The target is the bacterial iron-only hydrogenase system regulator, possibly a single domain of it.

Target sequence: MSQDNHYILGIHVDDRIKRASDVQQLLTDYGCNIKTRIGLHEVTGNFCAGFGLILLEMIGDADKIGELAKKLDAIEGVSIQQMVFEHP

Starting nanobody, numbered sequentially along the chain: QVQLVESGGGSVQAGGSLRLSCAASGSTVSRLVMGWYRQAPGKQRELVAAINIYGSISYADFVKGRFTISRDNAKNTVYLQMNSLKPEDTAVYYCKAKKVNDNLRVPSPRYWGQGTQVTVSS

The two are predicted to dock like this:
């Protein structure tokens, strides 16, 4: 019986739009729902840089997790995807 | 399925004003993250202003209080009031919409208008 799903949120932030402070505010507001936060930076090279990627391991109520994802997705320059891994 | 039509562009002398309109169809603007972008020849497209579904507004630093974004839900239209125009504001201005979905699956769809030219003479 599955009780505890593992939720991962992927947050892609276009740094050229300068919305990182709005993202940080939401992560602070939902800090109790975030077990692990990993910031990934752009790979250096000659391609257009300026994107950030944040991976969140979520904890707590699925409704709270969904609420955060919707608020993040509403920020211009931010893209959200979720992975859900079910427990056997 | 969201369609965006910009209007209100044109030529104006420095210091002048223009009001851009972006009429949306296929969804109500109250469910869209709306933004204005601009692109000058040989430059990357850059954000000018955005308004989200919660009414939160953001502006690029170069706007410096000269431009105002607004939304009229009754007309399903978003506006960009541009005052104190400078030659550096010369660009094609694009309206962008992002349709925010209620689920957590894939990235929300994005839509662009065709653009409207703004030319500011010195």

All structures here are generated by a model, and the effects on binding are predicted from those interfaces, not measured.

The first step pairs N52T in CDR2 with R105L in CDR3, and it ranks worse than the starting design. The binder's N52 rests against the target's A74, while its R105 only grazes the target's Q81 and Q82. The variant cannot be placed reliably on the target, so contacts do not explain the drop.

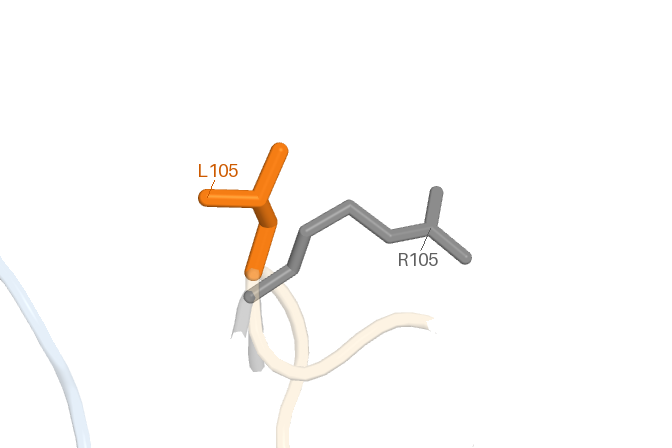
R105L overlaid on the earlier pose, with the old side chain gray, the new one orange and no target residue (blue in these close-ups) near enough to be drawn. Only one of the repeated predictions is pictured each time, with dashes for its possible hydrogen bonds; some don't hold up in repeat predictions, and the text doesn't count them.

N52W, made alone, is predicted to impair binding. It puts a large indole where a small amide meets the target's A74. Crowding is a plausible cause, though the model settles on no pose that could confirm it.

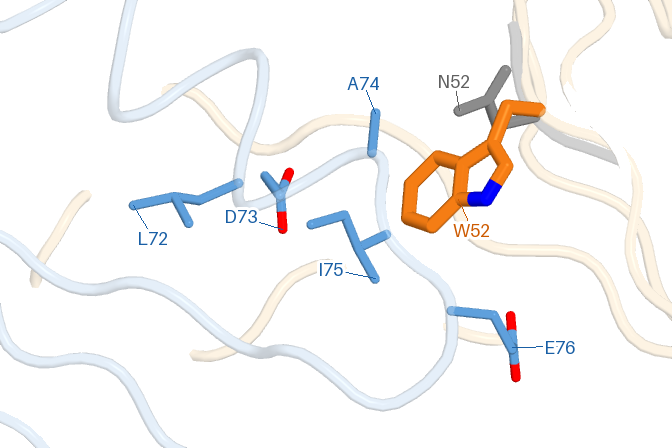
N52W overlaid on the earlier pose, beside target residues L72 to E76.

Combining N52T with S58K, both in CDR2, also ranks worse. The binder's S58 just reaches the target's R19, so lysine would bring two positive charges together, while threonine alters the contact with A74. The pose is uncertain, and either swap could be responsible.

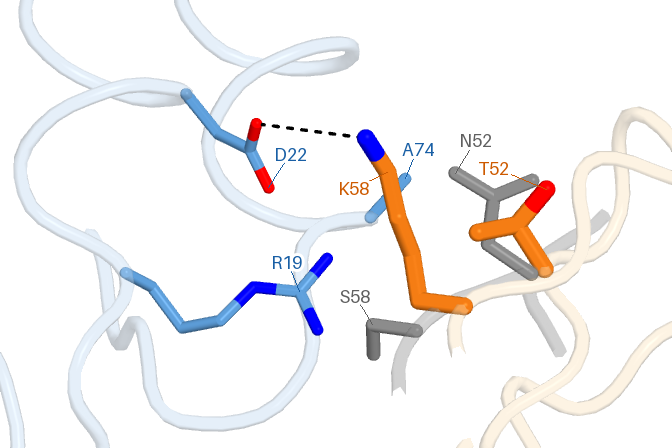
S58K and N52T, with the target's R19, D22 and A74.

Y54Q in CDR2 with D102T in CDR3 is predicted to be deleterious. The pair removes an aromatic ring lying against the target's K71 and A74 and an acid that forms a salt bridge with its K70. No dependable complex emerges to show which loss matters.

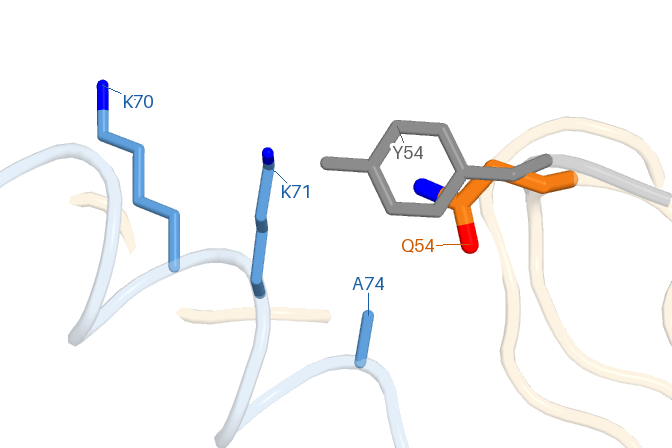
Y54Q, with the target's K70, K71 and A74.

The next step, Y54D with S58D, is predicted to improve binding. The binder's D58 forms a salt bridge with the target's R19, although it also comes close to the like charge of D22. D54 makes no lasting contact, so the tyrosine's packing is dispensable here.

Elsewhere, the binder's N52 gains a hydrogen bond to the backbone of the target's E76, the Y59 backbone bonds to K18, and L104 meets K70. The binder's Y37 and K96 lose packing against I17 and E76, respectively. The new charge pair is a likely contributor, but neither swap is tested alone. Both carry forward in the running best.

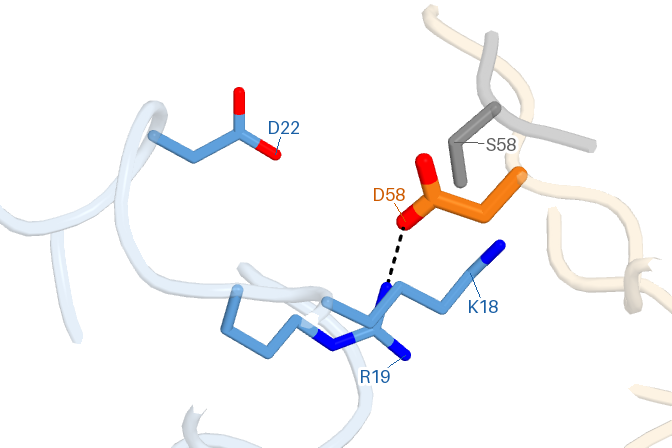
S58D, with the target's K18, R19 and D22.

D102Q and R105P together rank far worse than the running best. In that design, the binder's D102 pairs with the target's K70 and R105 leans on V84. Glutamine drops the charge, and proline restricts the backbone and may distort CDR3, but the variant has no trustworthy pose to inspect.

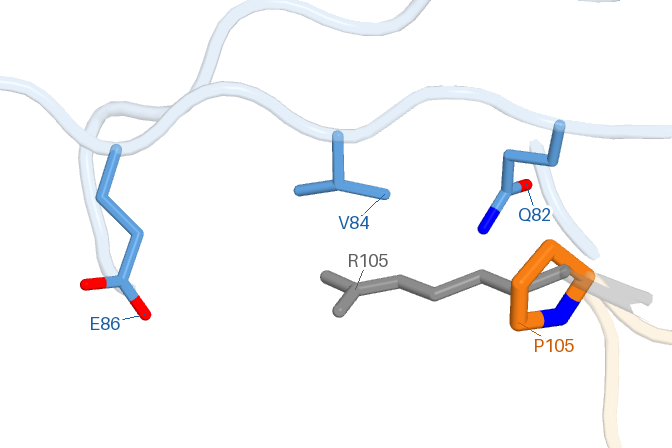
R105P, with the target's Q82, V84 and E86.

A step combining K98W and R105H in CDR3 is predicted to impair binding severely. The binder's K98 donates hydrogen bonds to the backbone of the target's D73, I75 and V78 and forms a salt bridge with D73. Tryptophan cannot reproduce that arrangement, which makes it the likelier cause. However, histidine also replaces the arginine touching V84, and the complex is unresolved.

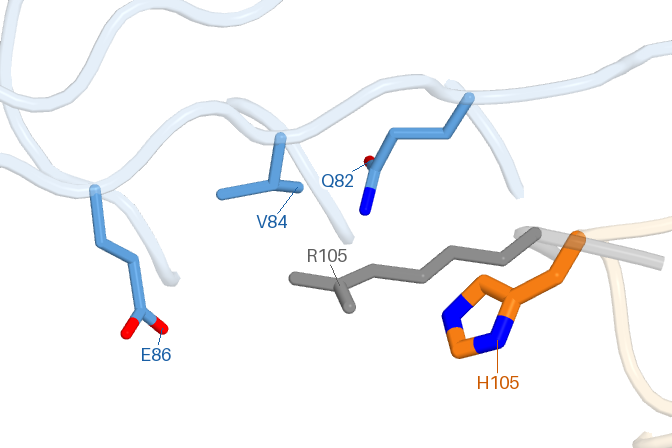
R105H overlaid on the earlier pose, with the target's Q82, V84 and E86.

With I53T and D58G in CDR2, the design ranks much worse. The binder's I53 hardly contacts the target's A74, whereas D58 holds the salt bridge to R19. Losing that bridge and loosening the backbone with glycine could explain the fall, though the swaps are not separated and no reliable pose is found.

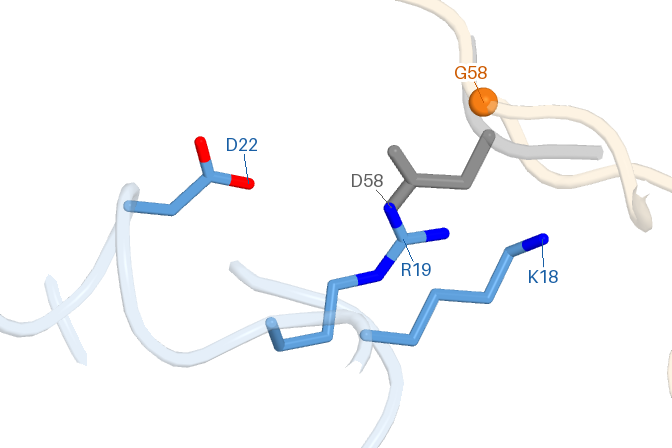
D58G, with the target's K18, R19 and D22.

R105T with P107R, both in CDR3, is predicted to be beneficial. The binder's T105 sits against the target's Q82 instead of V84, and R107 keeps the contact that proline made with Q81. The binder's L104 now also reaches I80, while D58 adds a salt bridge to K18 and escapes the nearby charge of D22.

Threonine favors extended backbones and removing proline frees the loop, so CDR3 may fit the target's strand more closely. The credit belongs to the pair, and both swaps join the running best.

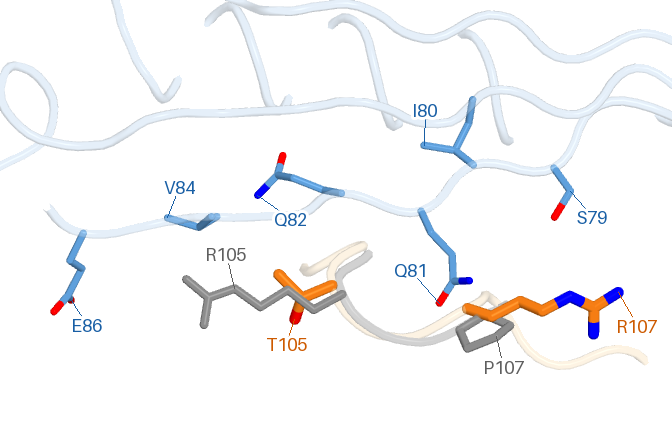
R105T and P107R, with the target's S79 to Q82, V84 and E86.

On its own, D102Q is predicted to be neutral and is not kept. The salt bridge to the target's K70 becomes a hydrogen bond, so a polar partner seems sufficient there. This points toward R105P as the trouble in the earlier pair, although the surrounding loop has since changed.

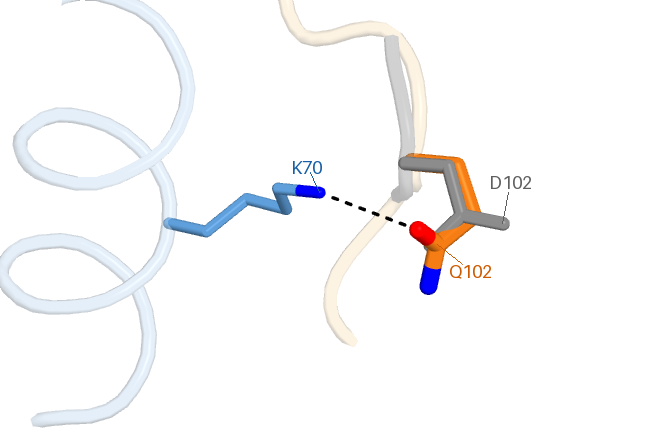
D102Q, with the target's K70.

The single swap N52H ranks better. Histidine keeps the hydrogen bond to the backbone of the target's E76, adds one to R19, and nestles against R19, I75 and E76. A compact polar ring apparently spans this site better than asparagine, without the bulk of tryptophan.

The binder's S56 also gains a hydrogen bond to R19, and R107 trades its Q81 contact for a bond to S79. The gain comes despite the loss of the salt bridges from the binder's D58 to K18 and from K98 to D73. H52 enters the running best.

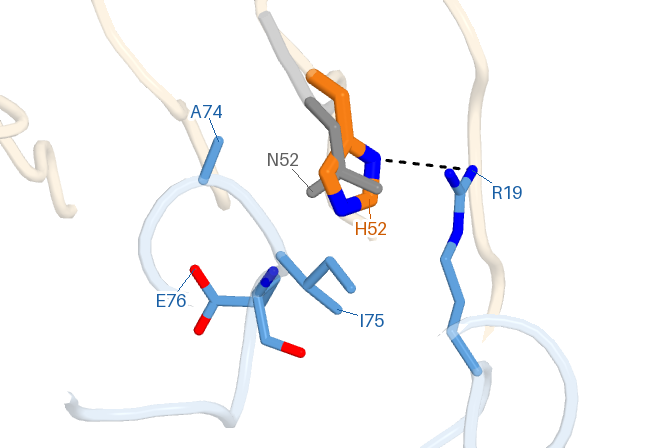
N52H, with the target's R19, A74, I75 and E76.

Reversing that change with H52N while adding S108T in CDR3 is predicted to be strongly deleterious. The ring contacts with the target's R19, I75 and E76 are given up, and a methyl group is added to the serine that bonds to D73. Earlier designs tolerate N52, so threonine may add a penalty of its own, but the pose is too uncertain to tell.

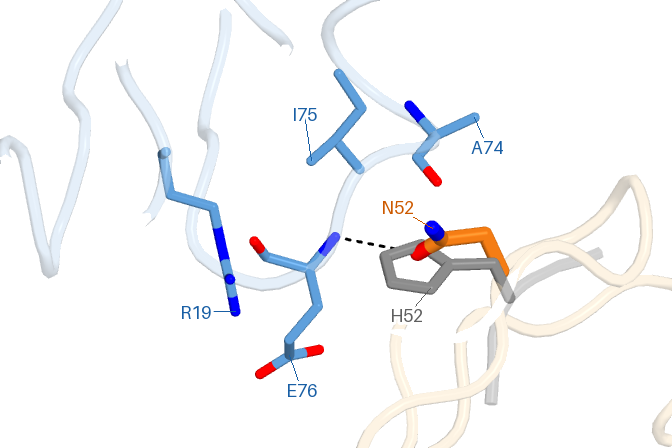
H52N, with the target's R19, A74, I75 and E76.

R107G with R110Q in CDR3 ranks far worse. Both arginines hydrogen-bond to the target's S79, and Q110 keeps its bond while G107 merely brushes I80 and Q81. The binder's V100 loses contact with A74 and the T105 backbone loses its bond to Q81, although K96 regains packing against E76. Glycine may let the loop slip along the strand, but its effect is not isolated.

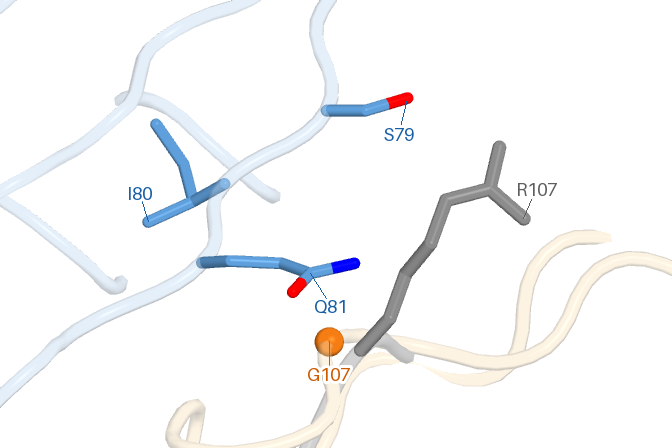
R107G, with the target's S79, I80 and Q81.

Taken alone, R110F is predicted to impair binding. Phenylalanine cannot donate a hydrogen bond to the target's S79 and finds no stable contact in exchange. The binder's R107 loses its bond to S79 too, suggesting that a polar residue at 110 helps organize this edge of the interface.

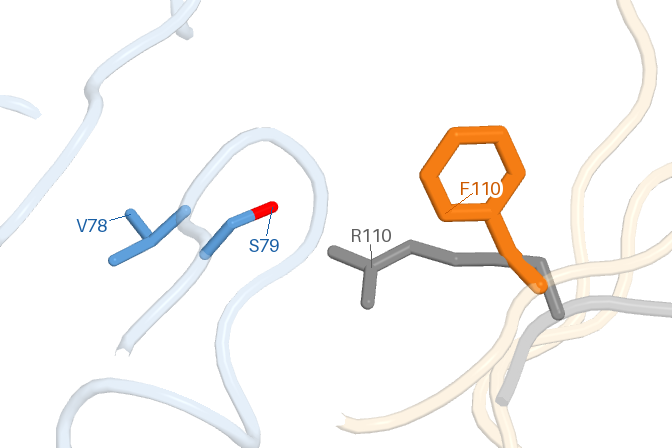
R110F, with the target's V78 and S79.

The step that pairs H52W with L104N in CDR3 ranks much worse. The binder's L104 lies against the target's A69, K70, D73 and I80, and its backbone pairs with that of Q82. Asparagine probably suits this largely nonpolar contact poorly, and tryptophan at 52 has already fared worse alone. Both may contribute, though the model cannot place the variant with confidence.

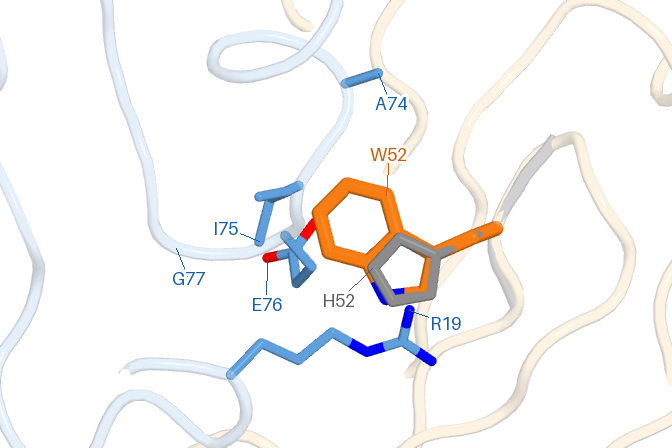
H52W overlaid on the earlier pose, with the target's R19 and A74 to G77.

D102F is predicted to be highly deleterious. The ring lies against the target's K70 in place of the salt bridge, and the binder's L104 loses its contacts with K70, D73 and I80. New contacts from the binder's E46 to R16, R107 to Q81 and R110 to the V78 backbone do not compensate. Since glutamine was tolerated, the likely problem is a bulky nonpolar group unseating L104, more than the missing charge.

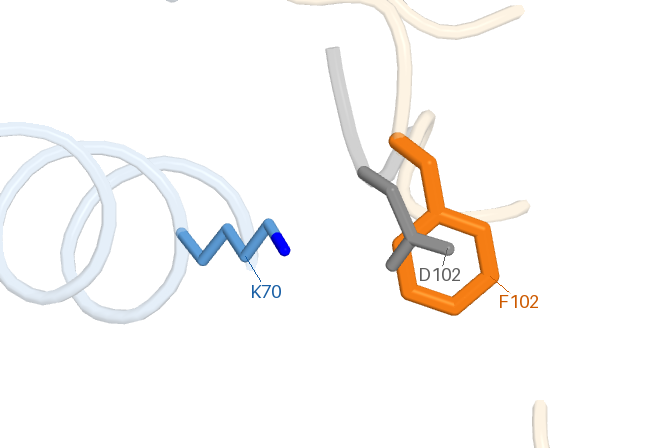
D102F, with the target's K70.

Swapping in I57P in CDR2 and V100Y in CDR3 leaves the design ranking far worse. The binder's I57 barely reaches the target's R19 but sits between S56 and D58, which both engage it, so proline could disturb them. Tyrosine may be too large where V100 meets D73 and A74. Without a credible pose, both explanations remain conjecture.

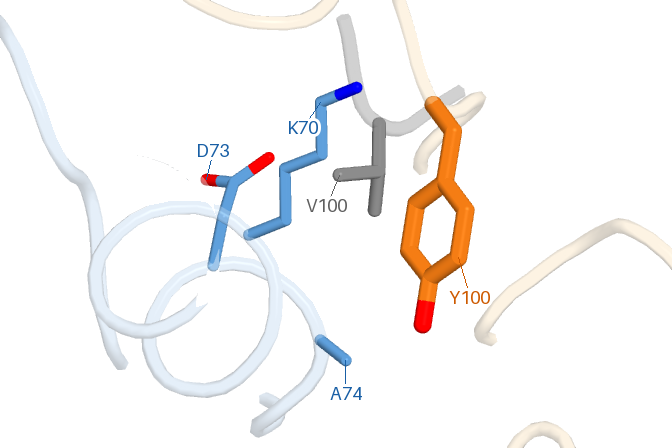
V100Y, with the target's K70, D73 and A74.

Y59W in CDR2 with R110W is predicted to impair binding greatly. The binder's Y59 bonds to the target's K18 through its backbone, so a larger ring offers no obvious gain. Replacing the arginine that bonds to S79 with an aromatic residue echoes R110F, but the pose is undetermined and the swaps cannot be told apart.

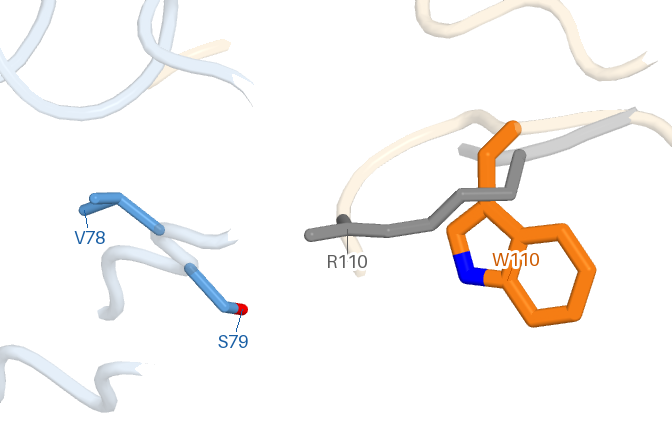
R110W overlaid on the earlier pose, with the target's V78 and S79.

The best design overall carries N52H, Y54D, S58D, R105T and P107R. It ranks far better than the start, and its modelled interface is moderately confident.

Final sequence: QVQLVESGGGSVQAGGSLRLSCAASGSTVSRLVMGWYRQAPGKQRELVAAIHIDGSIDYADFVKGRFTISRDNAKNTVYLQMNSLKPEDTAVYYCKAKKVNDNLTVRSPRYWGQGTQVTVSS

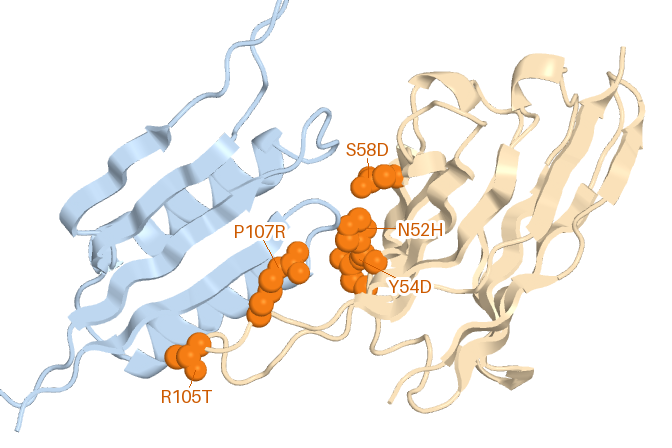
The final complex, with the target pale blue, the binder pale orange and the side chains that differ from the start as orange spheres.

The predictions favor a binder that meets the target's K18 and R19 with polar and acidic groups. That means histidine at binder position 52, bridging R19 and E76, and aspartate at 58, supported by S56, the Y59 backbone and the framework's D61. The target's E76 is surrounded by the binder's V33, Y37, A50 and K96, all retained and never varied.

In CDR3, the predictions favor lysine at 98 for the target's backbone at D73, I75 and V78, compact aliphatic side chains at 100 and 104 against the helix, and serine at 108 for D73, though these were changed only in paired swaps. Position 102 accepts aspartate or glutamine opposite the target's K70. Along the strand from S79 to Q82, T105 and R107 are favored as a pair, with a hydrogen-bond donor at 110.

The clearest things to avoid are tryptophan at 52 and phenylalanine at 102 or 110, each predicted to impair binding on its own. Paired swaps also argue, less firmly, against threonine at 52, lysine at 58, and new glycines or prolines in the contacting loops.